Student: The target is a Dabb family protein from Mycobacteriales, possibly a single domain of it: TSHTPPPARHQGAPSPAGYAEPARIYRALLVAVDPRTDPAQVATFESETAAMPDYIHTIGASQLSRDDSGSGWTHVWEQEFTDLDGLTGPYMTHPYHWAHIDRWFDPERGSKIVTRLCHSFGALAWPVLPAT

The starting design is a 92-residue minibinder: MLSEEEVEEIAFLIVIIFLLARRRPERAKEIAEQIKKRYGLDDEGFKAFVEELKREMGGDVELPDNMSPEEAFDFINVLLNIRFSRLRRRRR

The two are predicted to dock like this:
């Protein structure tokens, strides 16, 4: 069945940690692209990453931005998913993810330009990313 | 009176705000304003929540700028561990 409309939480059995389901997932990632990377390759990485919602429909919102701090991290990537299953299932297993995202992280799949990645996600009752 | 879930949401987003403060300052500001508006907090209420979070992080724990992004995310992942810990370690 369909999930409850945002921002309402679905009424039902709580998750193992008391988490009410279904709930919107907000995820933030910090990405470090090797600073020596050809700018054209960085632009392609950015373009392919920005296009994910066109292919992976459980992404409710996505934004990839440059990190201005000079810290070695080069990008901030924010994502929202319709629910946890949307992140752990269709997103993680989608052919677009393998072909157009993983290629930048894994030298066996393509041109590895990303040298560091860290992320976290949490359930939120309300959207953090602006509507597009 | 904030629910336990609301406290966790705010704590998570405060860590995000600290990580973004120098990286994407406009986004950090937008998120802080969303929190204040959503939960009816004025500037003093927001500051009080931040200080309480810092105490929960161990008293003398520095702001995320003094903590690596990996450490800050590990902290919030531990805070939220009871719901998603196994998934957080695995994949991009």

Where do they meet?

Tutor: Mainly on the target's strands, around Y26, A28, L30, V76, E78 and C118 to G122, and on loops carrying D67, W73 and L124 to V128. Every structure and binding outcome here is computed, not measured. Each candidate mutates the binder and is compared with the reference, the best design so far.

Student: What happens with R to D at position 27 and R to Q at position 91?

Tutor: Predicted binding is far weaker, with no reliable pose. Binder R27 makes a salt bridge with target E78 and a hydrogen bond to the V128 backbone, whereas R91 has no steady contact. Aspartate would plausibly repel E78.

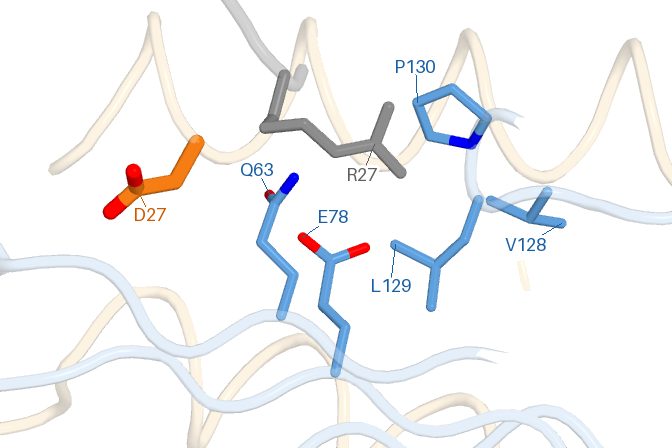
R to D at position 27 (old side chain gray, new orange), overlaid on the earlier pose near target E78 and V128 (blue). These views use one predicted model apiece and draw its polar contacts as dashes; only those that persist from model to model count as bonds in the text.

Student: And I to Q at position 35 with F to I at position 73?

Tutor: The predicted effect is strongly negative, leaving the pose uncertain. Binder I35 only grazes target W126, but F73 lies against target A28 and C118 to S120. Isoleucine may cover those strands less well than a ring.

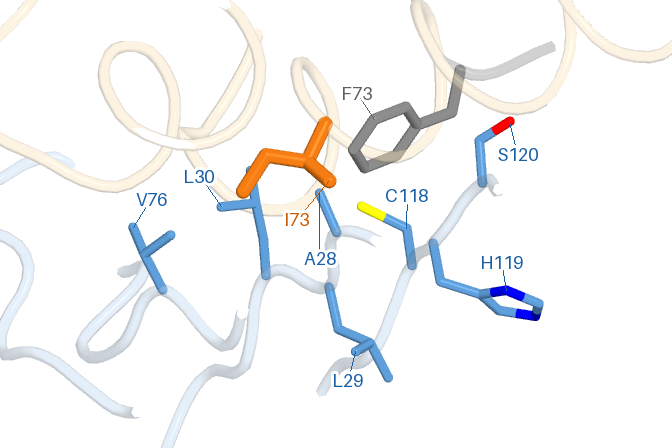
F to I at position 73, overlaid near target A28, C118 and S120.

Student: R to Q at position 24, with L to I at position 80?

Tutor: This candidate is much less likely to bind, by the model, which cannot place it confidently. Binder R24 hydrogen-bonds to target S65 and touches V76, while L80 brushes target F121 and G122. Glutamine may lack arginine's reach.

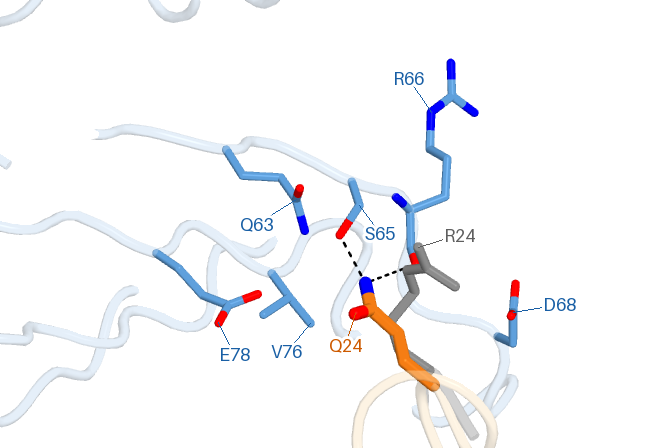
R to Q at position 24, near target S65 and V76.

Student: L to F at position 20, with R to N at position 38?

Tutor: The pair is computed to be favorable and becomes the reference. In the first helix, binder L20 touches only target V76, whereas F20 also reaches A28 and E78. Position 38 contacts target W126 either way. The ring probably fills the space better, though neither mutation is isolated.

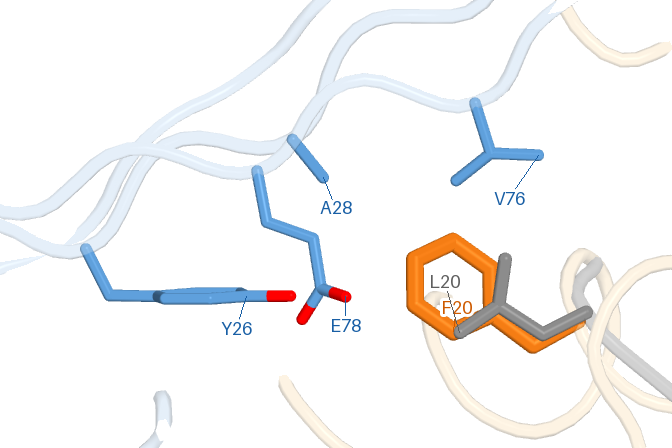
L to F at position 20, near target A28, V76 and E78.

Student: R to Y at position 23, with N to D at position 38?

Tutor: Predicted binding is much weaker, and no dependable pose emerges. Tyrosine forfeits binder R23's salt bridge to target D67 and may fit awkwardly by L30 and V76. Aspartate also brings charge beside target W126.

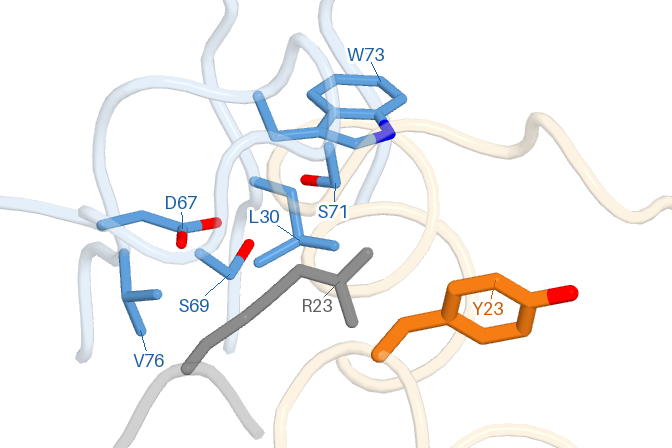
R to Y at position 23, overlaid near target L30, D67 and V76.

Student: F to E at position 20, with Y to E at position 39?

Tutor: These are computed to be very unfavorable, and the placement is unresolved. Binder F20 covers target A28, V76 and E78, and Y39 rests on and hydrogen-bonds to target W126. Glutamates probably suit neither spot, especially next to acidic E78.

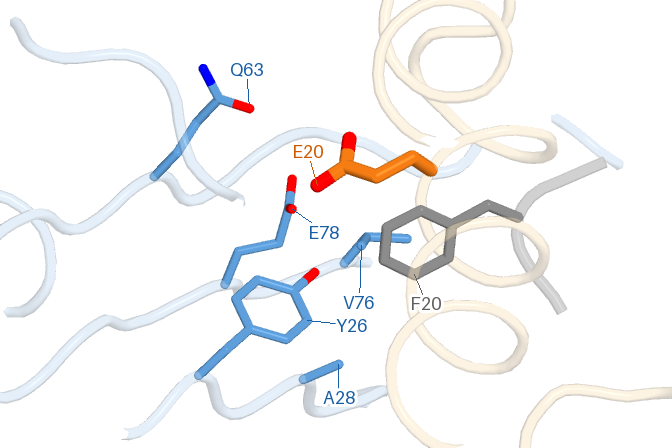
F to E at position 20, overlaid near target A28, V76 and E78.

Student: E to R at position 5, with F to D at position 12?

Tutor: The predicted effect is positive, so both carry forward. Binder R5 gains only glancing contact. F12's packing on target Y26 and S120 to G122 gives way to a backbone hydrogen bond between D12 and S120. The pose shifts, bringing binder L13, V15 and I16 into new strand contacts. Losing the bulky ring may permit that.

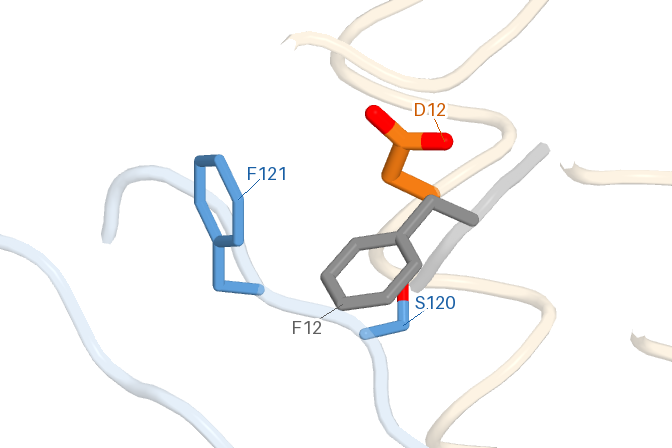
F to D at position 12, with the old binder overlaid on the new pose, near target S120 and F121.

Student: E to P at position 62, with L to P at position 80?

Tutor: Predicted binding is about the same, so the reference stays. Neither loop position holds steady contact before or after, which may explain the tolerance despite a shifted pose.

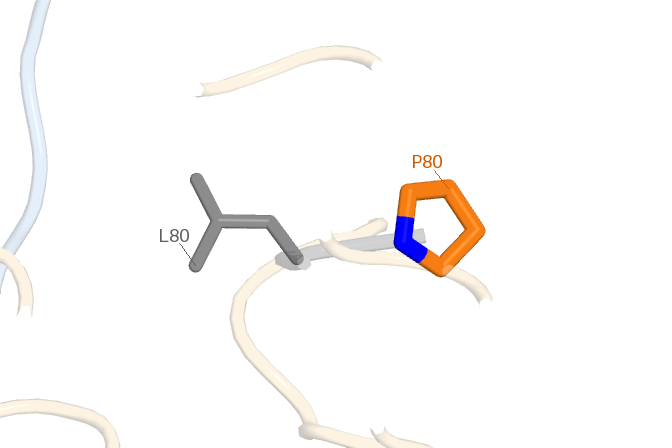
L to P at position 80, with the old binder overlaid on the new pose and no target residue close enough to draw.

Student: E to A at position 9, with R to L at position 27?

Tutor: By the model, this one is far less likely to bind and has no convincing pose. Binder E9 touches target Y19. Leucine cannot make R27's salt bridge to target E78 or its hydrogen bond to V128, so even an uncharged replacement seems inadequate.

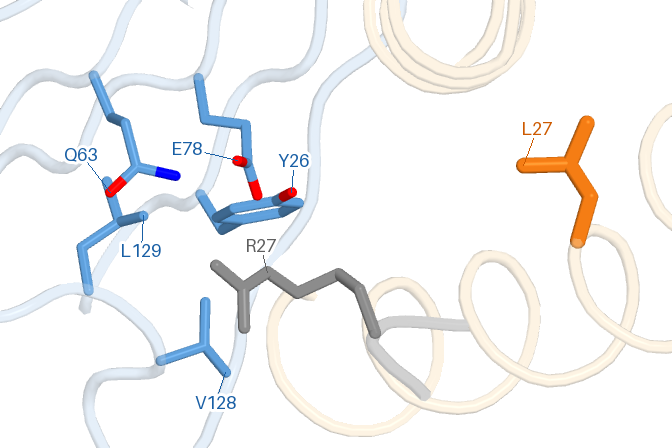
R to L at position 27, overlaid near target E78 and V128.

Student: V to A at position 15, with E to D at position 70?

Tutor: The predicted effect is negative. The pose shifts, and binder A15 hardly reaches target S120, which V15 packs against. D70 keeps the salt bridge to target R116 but loses E70's packing there. Both side chains may simply be too short.

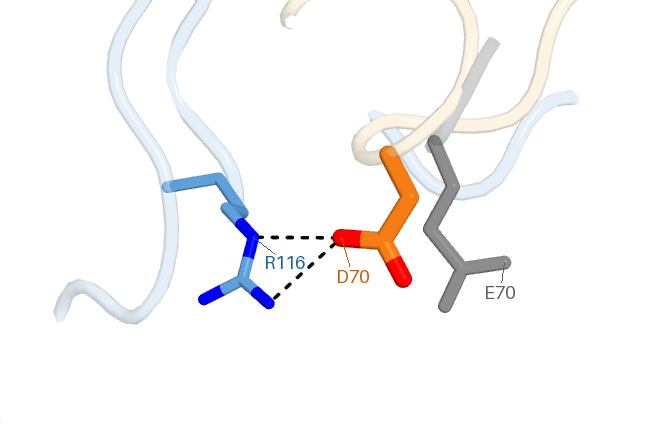
E to D at position 70, near target R116.

Student: L to Q at position 19, with R to K at position 23?

Tutor: Predicted binding is far weaker, without a trustworthy pose. Binder L19 sits on target L30 and C118, a nonpolar patch that probably disfavors glutamine. Lysine keeps R23's charge near target D67 but lacks its flat guanidinium group.

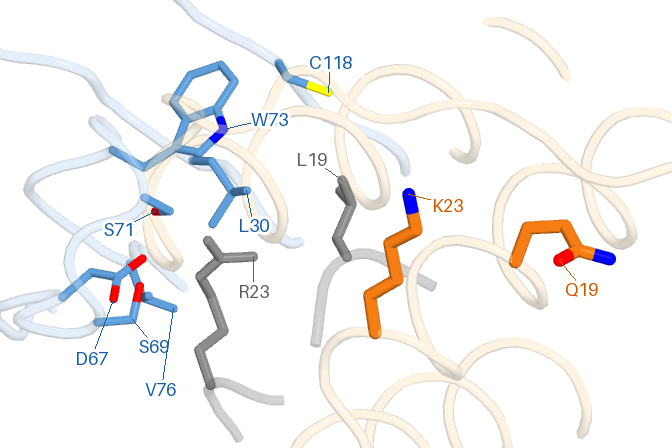
R to K at position 23 and L to Q at position 19, overlaid near target L30, D67 and C118.

Student: F to Y at position 20, with R to L at position 23?

Tutor: The predicted effect is roughly neutral, and the reference stands. Binder Y20 adds packing on target Y26 and L30 and hydrogen bonds to the L29 and W77 backbones. L23 gives up target D67, which pairs with binder R24 instead, and lies against target L30, W73 and V76. The shifted pose loses the hold of binder D12 and V15 on target S120, perhaps offsetting the gains.

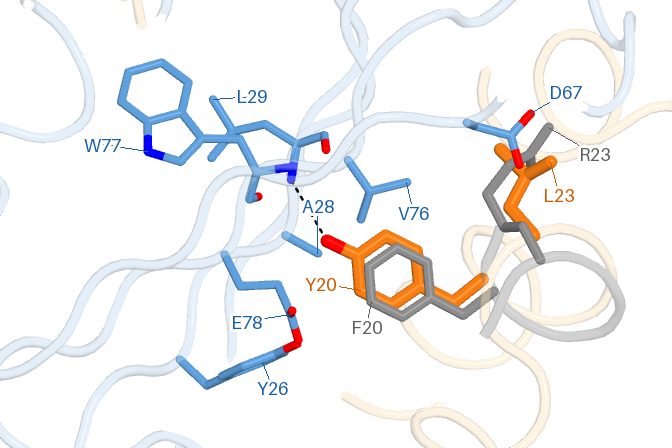
F to Y at position 20 and R to L at position 23, near target Y26, L29, V76 and W77.

Student: D to F at position 12, with Q to E at position 34?

Tutor: This is computed to be unfavorable. Binder F12 regains its old packing, but the pose moves and L13, V15 and I16 lose strand contacts. E34 still touches target W126 but lacks Q34's hydrogen bonds to the A125 and W126 backbones, as expected without an amide donor. Either mutation could be responsible.

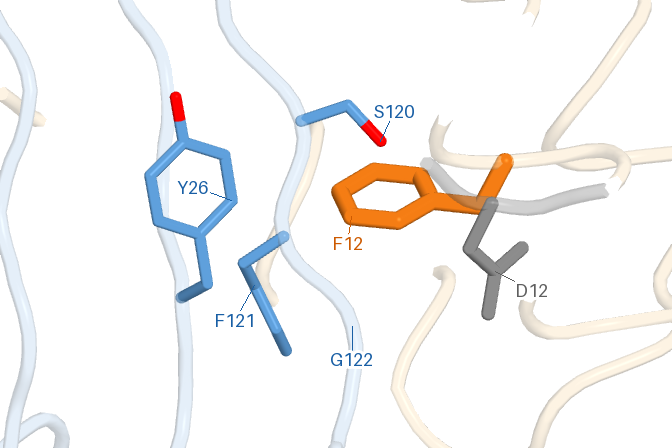
D to F at position 12, with the old binder overlaid on the new pose, near target Y26 and F121.

Student: R to Y at position 27, with P to V at position 69?

Tutor: The predicted effect is sharply negative, and no pose is credible. Binder P69 rests on target S71 and W73. Tyrosine, like aspartate and leucine, removes the positive charge facing target E78, a plausible common cause.

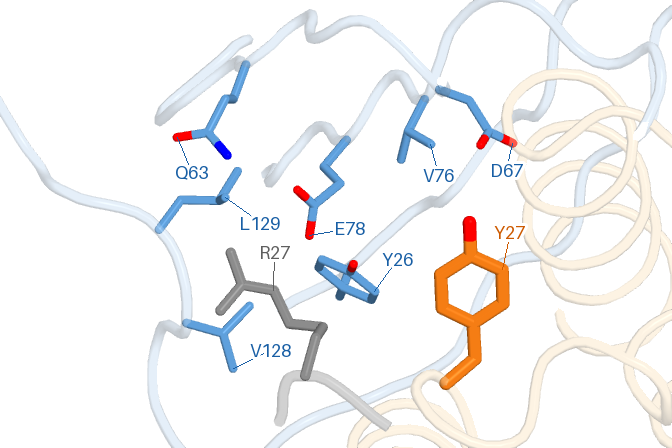
R to Y at position 27, overlaid near target E78 and V128.

Student: L to W at position 13, with R to K at position 23?

Tutor: Predicted binding is much weaker, with the pose in doubt. Binder L13 nestles against target G122 and L124, where tryptophan may be too large. Lysine, replacing the partner of target D67, appears in a second steep loss, so it is suspect too.

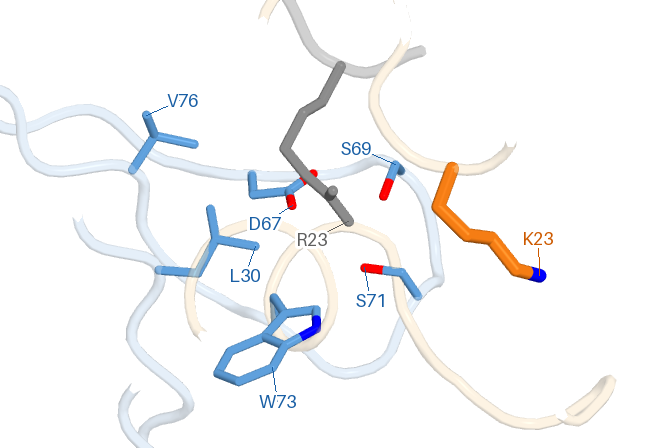
R to K at position 23, overlaid near target L30 and D67.

Student: L to A at position 13, with R to G at position 92?

Tutor: The model finds this far less likely to bind and cannot settle its position. Alanine probably leaves a gap by target G122 and L124. Glycine removes the side chain with which binder R92 forms a salt bridge to target D102 and touches F105.

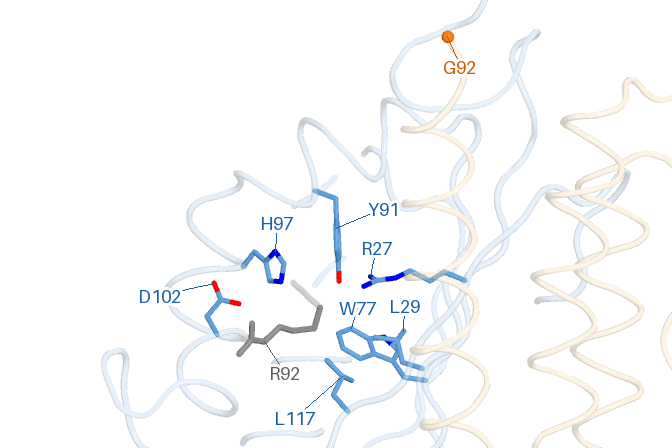
R to G at position 92, overlaid near target Y91 and D102.

Student: R to L at position 23, with L to P at position 80?

Tutor: Predicted binding is stronger, making this the reference. Binder L23 trades the salt bridge to target D67 for nonpolar packing on L30, W73 and V76, while position 80 still has no steady contact. As the pose shifts, binder F20 gains target Y26 and L30. Leucine's fit probably helps, but each mutation also appears in a neutral pair, so neither earns sole credit.

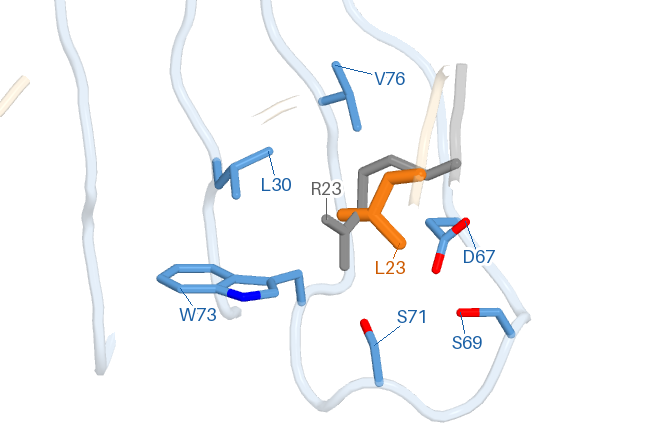
R to L at position 23, near target L30, W73 and V76.

Student: Which design comes out best overall?

Tutor: That last one, which is far more likely to bind than the start, by the model, and has a confidently predicted interface. It carries R5, D12, F20, L23, N38 and P80: MLSEREVEEIADLIVIIFLFARLRPERAKEIAEQIKKNYGLDDEGFKAFVEELKREMGGDVELPDNMSPEEAFDFINVLPNIRFSRLRRRRR

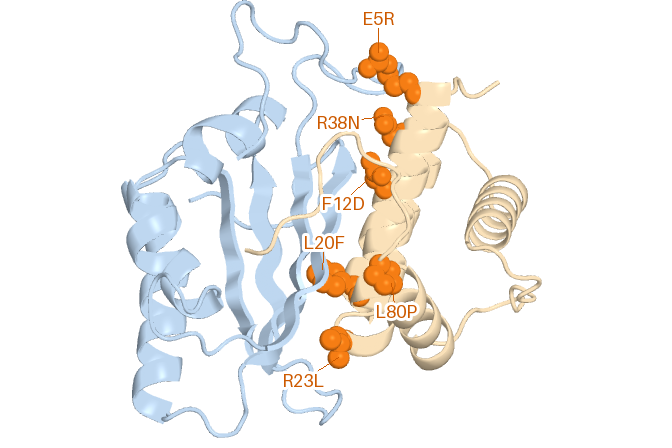
The final complex, with the target pale blue, the binder pale orange and side chains that differ from the start as orange spheres.

Student: So what does this target want from a binder?

Tutor: The predictions favor a nonpolar helix face across the target's strands: binder L13 by target G122 to L124, I16 and L19 alongside, an aromatic ring at 20 over target A28 and V76, and leucine at 23 by target L30 and W73.

Around that face, they favor arginines at binder positions 24, 27 and 92, paired with target D67, E78 and D102. Amides at 34 and 38 suit target W126, with Q34 bonding to its backbone.

Since mutations come in pairs, individual blame is tentative. The predictions argue against removing those arginines, putting acids at 20, 34 or 38, making 13 much larger or smaller, restoring the ring at 12, or using lysine or tyrosine at 23.